Side-chain swaps in a nanobody against a bacterial Tyr recombinase domain-containing protein

The surface covered by the nanobody was a mostly helical face of a bacterial Tyr recombinase domain-containing protein, where nonpolar patches lay among lysines and other polar side chains.

Target sequence: MAFQKGENPHRPIAGSTIKVEPIRDKKAIVRIKKILANHPRDLCLFTVGINTAYRANELLSLRVGQVKGLQIGDVLELKQSKTHKYRPVTLNATAVAAIQNLLQASELREDDFLFSGQRGVLTVPTVSTLVKSWCQNVGLRGNYGSHTLRKTWGYWQRVERGTSIPLLMEAFGHATQRQTLSYLGIQSDEIAEIYSFEL

Starting nanobody: QVQLQESGGGLVQPGGSLRLSCAASGFTLDEYTMSWVRQAPGEGREWVSTIIEFFDMTYYADSVKGRFTIARDNVKNTLYLLMDSLKSDDTAVYYCAREAFLSADFDYWGQGTQVTVSS

Modelled complex:
């Protein structure tokens, strides 16, 4: 596609910000897990990321000792980098299984970071690159990055569970509803549909 | 159409063994977390065992741990419960259940198969 003068597909439109999208397709989530089947670290990062609403930097701060021996329904508490408050997250069965799979496939010590790379712990920019690559490899179109994991959790809470905004604010650690709404992946056709009810 | 069909129940003496099967259709079995749940006469439903989507991790209720084994055959798209050292307390209707996406709630159930353990 040819670009007009002053346009760049990677440059934001004036007065806007580039927004990272959630994964809205259940089959795409399954396909990503399948392409990551032989990469226990990446599989665990993706799976826990879409099941816990943690930020990328919070996920990357996890140490093996914090997660070793956790069971389904156990609460994992991480200190939030901005508020210095602990945010509890209840681990579901899939998140626990992903962690156990990683620990069984590796010889990590309790003091090691759970998600490490060649230079120690992964960085948030590296996570963004990984997530973008995973989404591209399964044919997803759009802008994806590290926030995609957390937004995917928020989107499916809204569309599948109907989880209330106050509960989502608590889970995300957000002070305002506007922050939370930005994570819910509301689309214009969904807004149009609310007008379909006839009285 | 999602369907779950249990089979393999029957009458068995204490200490005996039985294998339950759950044939799944309309979905790929290893893409969902699957459970066995049982209900004794006059009782509520009791969770028995779970196998996790994708990862093959298995979990058991304390009452059956060490005696029961959950397994799946992805070629046949069939879930199994291998029951050993059966006790009279294991007498129940056994149900195969599928967990909903991103939920611990079950969205589909089989019709159940009766297991009776008596001397």
């Amino acid at each position: 596609m040819a670009f007009q003068k002053g346009e760049n597909p990677h440059r934001p439109i004036a007065g806007s910000t580039i927004k990272v999208e959630p994964i809205r397709d259940k089959k795409a989530i399954v396909r990503i897990k399948k392409i990551l089947a032989n990469h226990p670290r990446d599989l665990c990062l993706f799976t826990v990321g879409i099941n816990t609403a943690y930020r990328a930097n919070e996920l990357l701060s996890l140490r093996v000792g914090q997660v070793k021996g956790l069971q389904i329904g156990d609460v994992l508490e991480l200190k939030q980098s901005k508020t210095h408050k602990y945010r509890p997250v209840t681990l579901n069965a899939t998140a626990v299984a992903a962690i156990q799979n990683l620990l069984q496939a590796s010889e990590l010590r309790e003091d090691d970071f759970l998600f490490s790379g060649q230079r120690g712990v992964l960085t948030v920019p590296t996570v963004s690159t990984l997530v973008k690559s995973w989404c591209q490899n399964v044919g997803l179109r759009g802008n994806y990055g590290s926030h995609t994991l957390r937004k995917t959790w928020g989107y499916w809470q809204r569309v599948e569970r109907g989880t209330s905004i106050p509960l989502l604010m608590e889970a995300f650690g957000h002070a305002t509803q506007r922050q939370t709404l930005s994570y819910l992946g509301i689309q214009s056709d969904e807004i149009a549909e609310i007008y379909s009810f006839e009285l | 159409q999602v369907q779950l069909q249990e089979s393999g129940g029957g009458l068995v003496q204490p200490g005996g063994s039985l294998r339950l099967s759950c044939a799944a259709s309309g979905f790929t079995l290893d893409e969902y977390t699957m459970s066995w749940v049982r209900q004794a006469p006059g009782e509520g439903r009791e969770w028995v065992s779970t196998i996790i989507e994708f990862f093959d991790m298995t979990y058991y209720a304390d009452s059956v741990k060490g005696r029961f084994t959950i397994a799946r055959d992805n070629v046949k798209n069939t879930l199994y419960l291998l029951m050993d050292s059966l006790k009279s307390d294991d007498t129940a209707v056994y149900y195969c259940a599928r967990e909903a996406f991103l939920s611990a709630d079950f969205d589909y159930w089989g019709q159940g198969t009766q297991v009776t353990v008596s001397s």

Residues are numbered sequentially along each chain, not by an antibody scheme. Every structure and outcome here reflects how a predictive model saw the interface, and none was measured in a laboratory.

In the starting design, CDR2 residues I52, F55, M57 and Y59 lay along the target helix spanning A93 to N101. Binder E31, E53 and F54 met a lysine-rich helix, and CDR3 residues F101 and L102 rested on target W156. Each variant was built from, and compared with, the best design so far, called the incumbent.

The swap M57F in CDR2 was computed to be neutral. Phenylalanine kept the methionine's contacts with target A97, Q100 and N101 and also reached Q104, while binder S103 and D105 gained polar contacts with target R161. These additions brought no clear advantage, and M57 stayed.

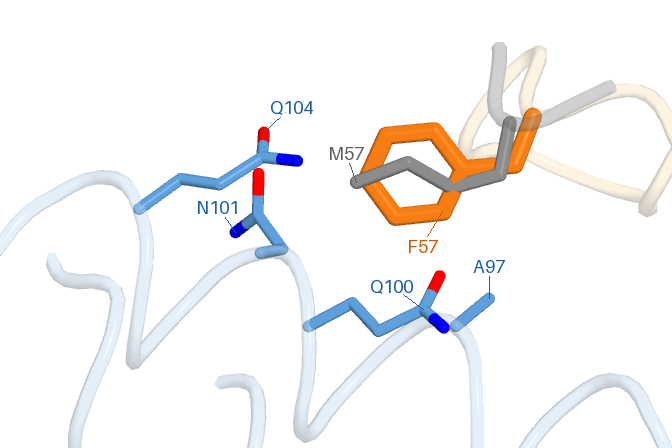
M57F beside target A97, Q100, N101 and Q104, with the old side chain gray, the new one orange and target residues blue. Throughout, dashed lines are the polar contacts of just the one model drawn; a bond that most other predictions lack is treated as absent in the text.

F55I+Y59R was computed to be strongly unfavorable. Binder F55 had nestled against target L43, T47, A97, A98 and N101, and Y59 had touched target I72 and hydrogen-bonded to Q100. With both rings gone, the nanobody could not be placed reliably, though neither swap could be blamed alone.

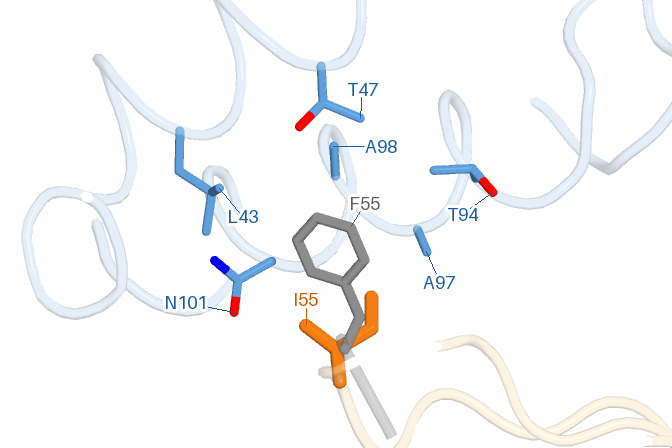
F55I, overlaid on the incumbent's pose, among target L43, T47, T94, A97, A98 and N101.

For I52L, the computed effect was unfavorable. Isoleucine had lain against target A93 and A97, and the leucine variant had no dependable pose. Since the two side chains are isomers, the position of the branch probably mattered against this flat stretch of helix.

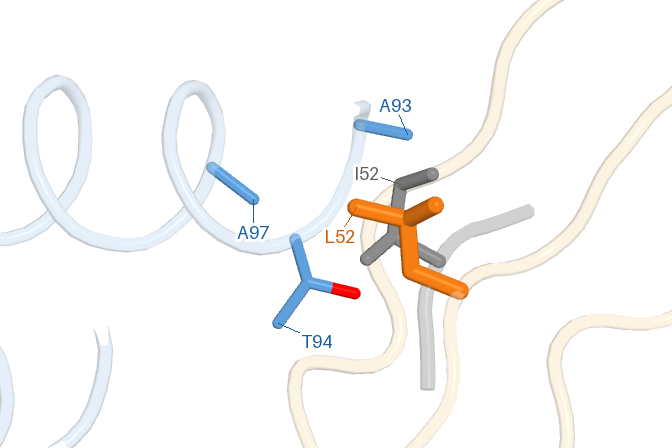
I52L beside target A93, T94 and A97.

In CDR3, L102Q was computed to make little difference. Leucine had leaned on target W156 and hydrogen-bonded through its backbone to R161, whereas glutamine bonded to the backbone of target I50. The exchange appeared roughly even, suggesting that a nonpolar side chain was dispensable here, and it was not adopted.

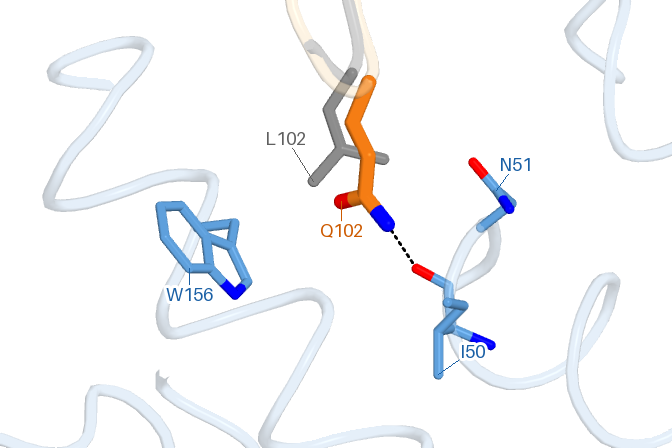
L102Q near target I50, N51 and W156.

F101W was computed to be neutral. The larger ring preserved the contacts with target K26 and W156 and added I29 without evident benefit, so the starting design remained the incumbent.

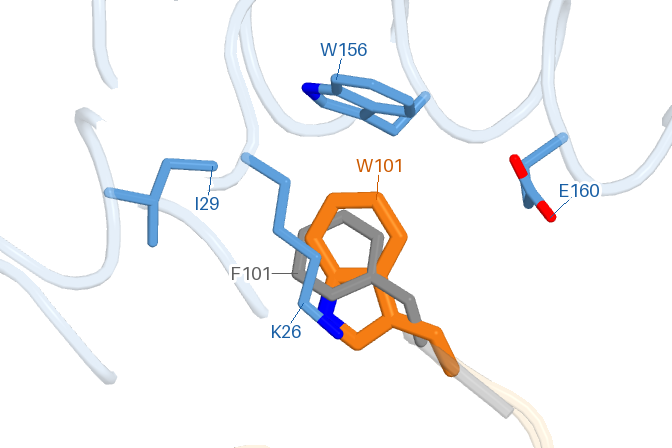
F101W among target K26, I29, W156 and E160.

The single swap F55E was computed to be highly unfavorable. The ring's seat around target L43, A97 and A98 was largely nonpolar, and no reliable pose emerged with glutamate. Burying a carboxylate there would probably cost hydration without supplying a charged partner.

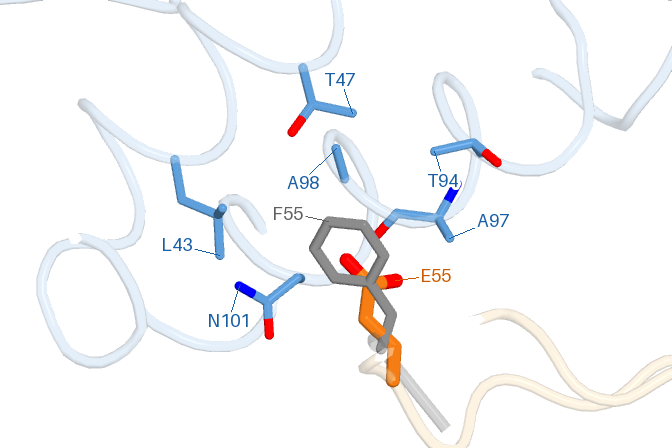
F55E, overlaid on the incumbent's pose, with target L43, T47, T94, A97, A98 and N101.

F55Y was computed to be unfavorable. Tyrosine added only a hydroxyl to the ring that had touched target L43 and T47, yet the nanobody's placement became uncertain. The penalty was smaller than with glutamate, but the site seemed to have little room or tolerance for a polar tip.

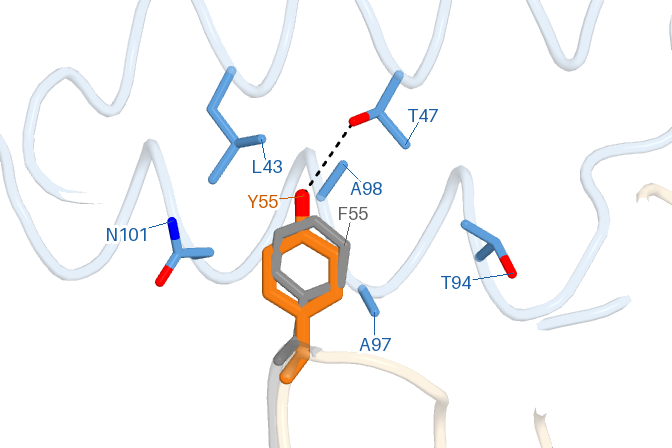
F55Y with target L43, T47, T94, A97, A98 and N101.

E53P+A104P, spanning CDR2 and CDR3, was computed to be strongly favorable and became the incumbent. Binder position 53 gave up a salt bridge to target K33 and a hydrogen bond to T94, leaving no persistent contact. At position 104, where alanine had made none, proline settled against target T90 and N92. Binder T33 now hydrogen-bonded to target T94, and binder T50 and Y59 reached target I72 and A97 respectively, while binder E31 left target V30. Proline restricts the backbone, so stiffer loops may have helped alongside the new packing, but the swaps were not tested separately.

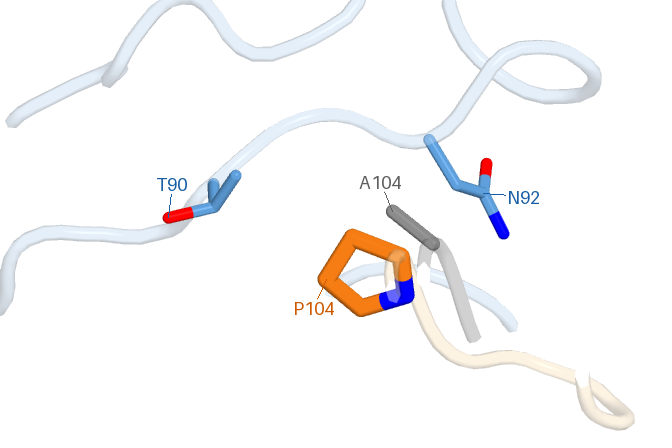
A104P beside target T90 and N92, with the earlier binder overlaid on the new pose.

The pair F54W+F55E was computed to be very unfavorable. The two phenylalanines had covered the target from K33 across to A97, and the variant could not be positioned with confidence. F55E had been damaging alone and could account for this, leaving the effect of F54W unresolved.

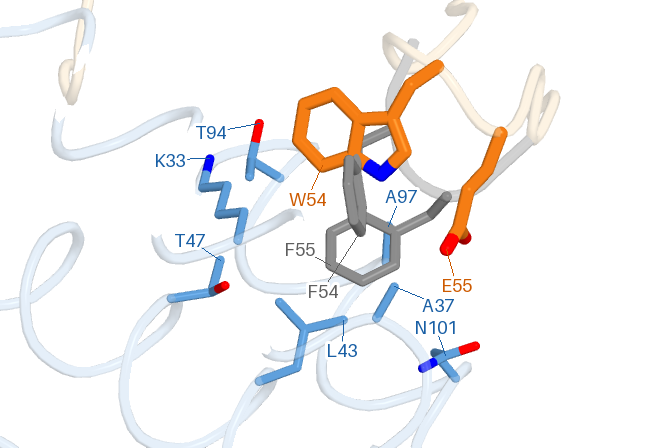
F54W+F55E, overlaid on the incumbent's pose, with target K33, A37, L43, T47, T94, A97 and N101.

On its own, F54L was computed to be strongly unfavorable. Leucine still touched target K33, K34 and L43 but lost A37. Neighboring binder F55 picked up A37 while leaving target T47 and A97, and binder T50 left target I72. New hydrogen bonds from binder Y59 and E99 did not compensate. The ring at position 54 may therefore have helped to seat F55.

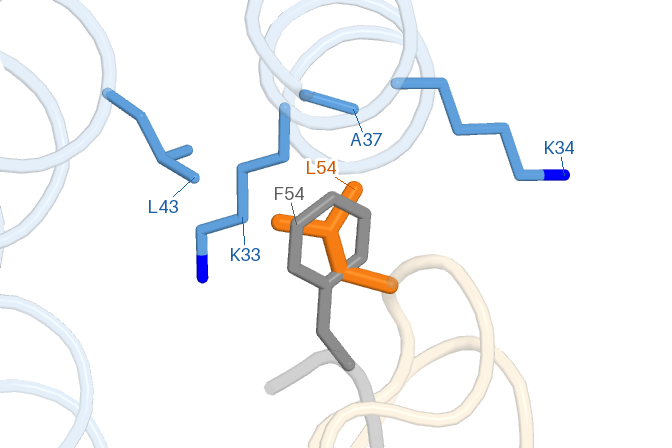
F54L against target K33, K34, A37 and L43.

L102G was computed to be highly favorable and was carried forward with the prolines. In the preceding incumbent, leucine had contacted target I50, W153 and W156, with a backbone hydrogen bond to Q157. Glycine instead made backbone hydrogen bonds to target N51 and W153, and binder F101 took over the contact with I50. Binder E99 gained a hydrogen bond to target T94 and binder E31 regained target V30, although binder T50 lost target I72. Glycine's small size and flexibility plausibly let the loop sit closer, a benefit that glutamine had not shown in the starting design.

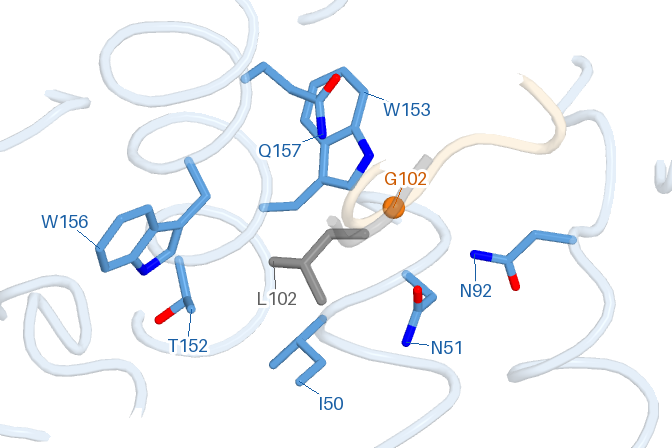
L102G among target I50, N51, N92, T152, W153, W156 and Q157.

F101W, repeated on this incumbent, was computed to be strongly unfavorable. Tryptophan kept target K26, I29 and W156 and the backbone bond to Q157, but lost I50. Binder Y59 also left target A97, and binder E99 lost its hydrogen bond to target N92. The same swap had earlier been neutral, which suggested that the remodelled loop no longer had room for the larger ring.

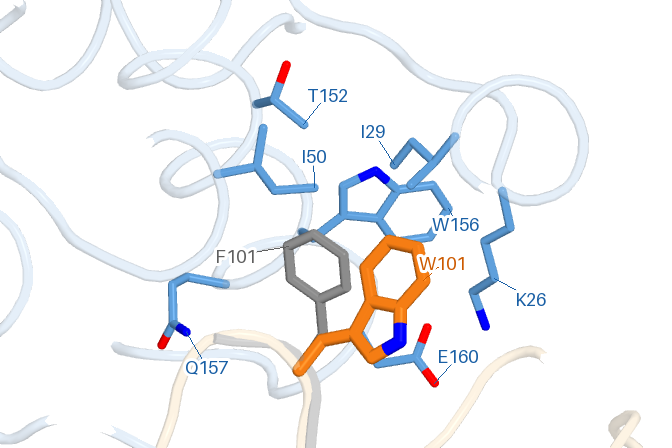
F101W among target K26, I29, I50, T152, W156, Q157 and E160.

The computed effect of I52V+M57F was negligible, and neither swap was kept. Valine held target A93 and A97, and phenylalanine again added Q104, while binder E31 and Y59 lost their respective contacts with target V30 and A97. Valine shares isoleucine's branch next to the backbone, which may explain why it was tolerated in this pair when leucine had not been.

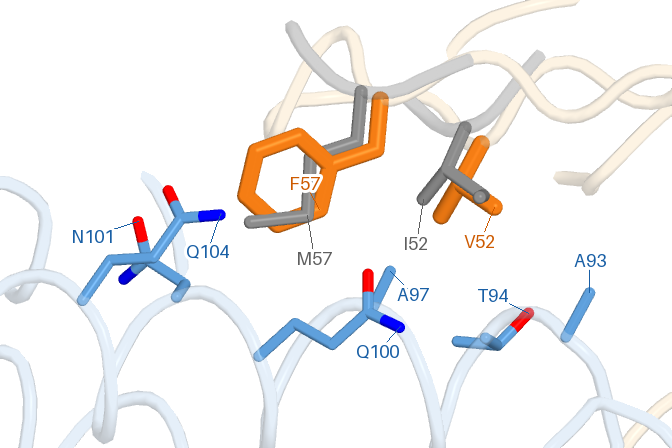
I52V+M57F along target A93, T94, A97, Q100, N101 and Q104.

F54V+F55S was computed to be unfavorable by a wide margin. Binder F54 had covered target V30, K33 and K34, and F55 had covered L43, A97, A98 and N101. The variant yielded no trustworthy pose, probably because two small side chains could not replace so much nonpolar surface.

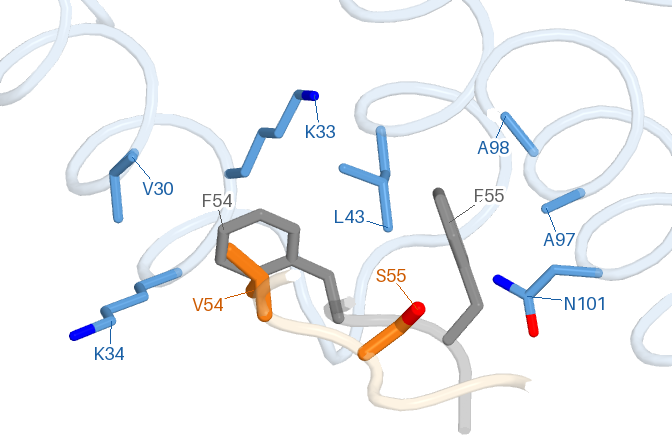
F54V+F55S with target V30, K33, K34, L43, A97, A98 and N101.

With F54Y+F55E, the computed outcome was strongly unfavorable. The packing of both phenylalanines gave way to an uncertain placement, as in every variant carrying F55E. Little could therefore be inferred about tyrosine at position 54.

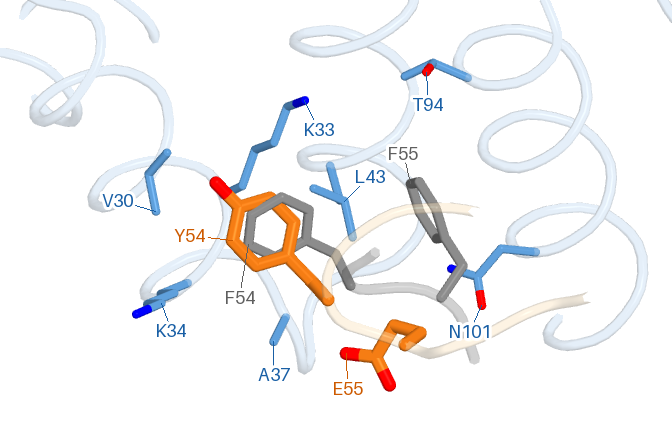
F54Y+F55E, overlaid on the incumbent's pose, with target V30, K33, K34, A37, L43, T94 and N101.

Y32W+S103I, in CDR1 and CDR3, was computed to be neutral and was not retained. Hydrogen bonds to target K26 and R161 disappeared, but the new side chains still lay against those residues. Binder E99 gained target A93, and binder F101 lost target K26. Lysine and arginine have long nonpolar stems, so packing may have offset the lost bonds.

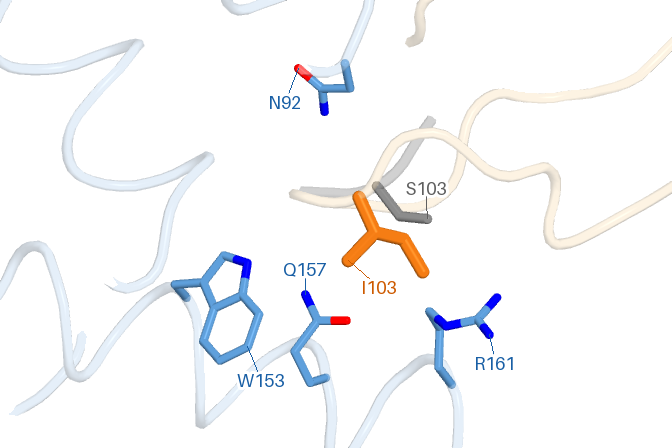
S103I near target N92, W153, Q157 and R161.

E31D+F54W was computed to be about level with the incumbent, which stayed in place. The shorter aspartate lost the salt bridge to target K27 but kept V30, and tryptophan touched only target K33. The contacts did not explain why these losses cost so little, although a broad ring may have preserved something that leucine could not.

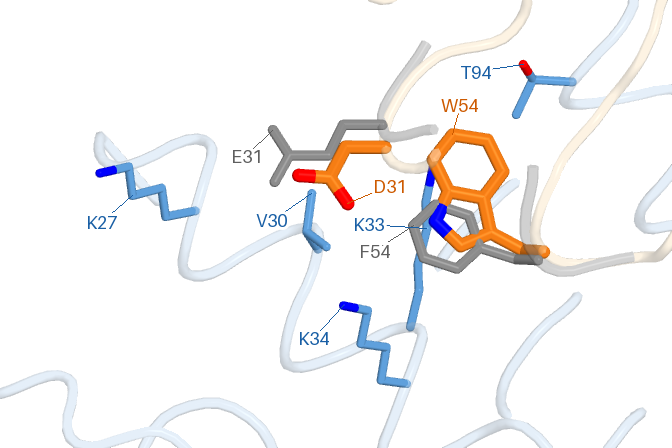
E31D+F54W with target K27, V30, K33, K34 and T94.

E99Q in CDR3 was computed to be highly unfavorable. Glutamate had hydrogen-bonded to target N92, T94 and the backbone of A93, whereas glutamine made no lasting contact and the nanobody shifted. Binder T33, A100 and F101 lost target T94, R161 and I50 respectively, although binder E31 gained a salt bridge to target K34. A carboxylate accepts hydrogen bonds at both oxygens and suits the start of a helix, which probably made the neutral amide a poor substitute.

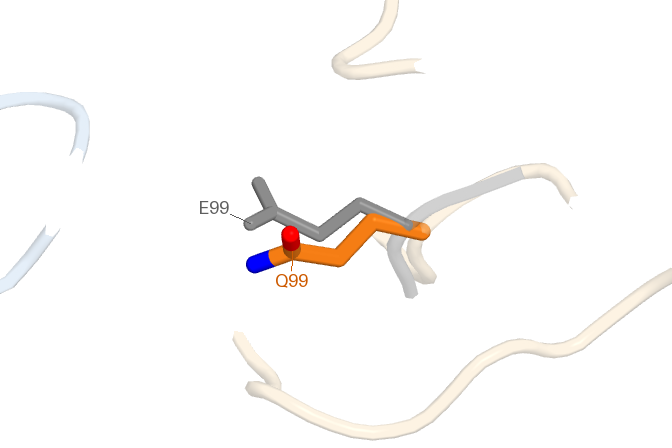
E99Q, with the earlier binder overlaid on the new pose and no target residue near enough to draw.

The best design overall was E53P+L102G+A104P. It was computed to be strongly favorable relative to the start, and its interface was predicted with confidence.

Final nanobody: QVQLQESGGGLVQPGGSLRLSCAASGFTLDEYTMSWVRQAPGEGREWVSTIIPFFDMTYYADSVKGRFTIARDNVKNTLYLLMDSLKSDDTAVYYCAREAFGSPDFDYWGQGTQVTVSS

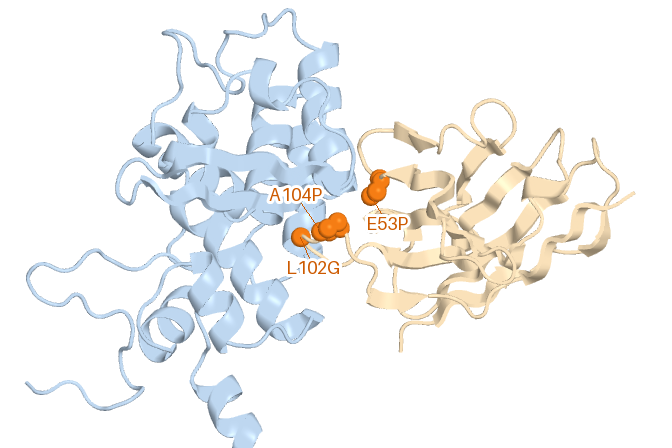
The final complex, with the target pale blue, the binder pale orange and the side chains that differ from the start as orange spheres.

Taken together, the predictions favored a binder anchored by aromatic residues in CDR2. Position 55 called for phenylalanine against target L43, A97 and A98, and position 54 appeared to need a ring beside target K33. A beta-branched residue suited position 52, while position 57 accepted methionine or phenylalanine. In CDR3, the predictions favored glutamate at 99 for target N92 to T94, phenylalanine at 101 against target I50 and W156, and glycine at 102, whose backbone bonded to target N51 and W153. Prolines at binder positions 53 and 104 were favored as a pair.

The predictions argued against polar, charged or smaller residues at binder position 55, leucine at 52 or 54, glutamine at 99, and tryptophan at 101 once the prolines and glycine were present. Positions 31, 32 and 103 tolerated the paired swaps tried. Larger side chains that merely added contacts brought no computed gain, and the fit of the loops appeared to matter more.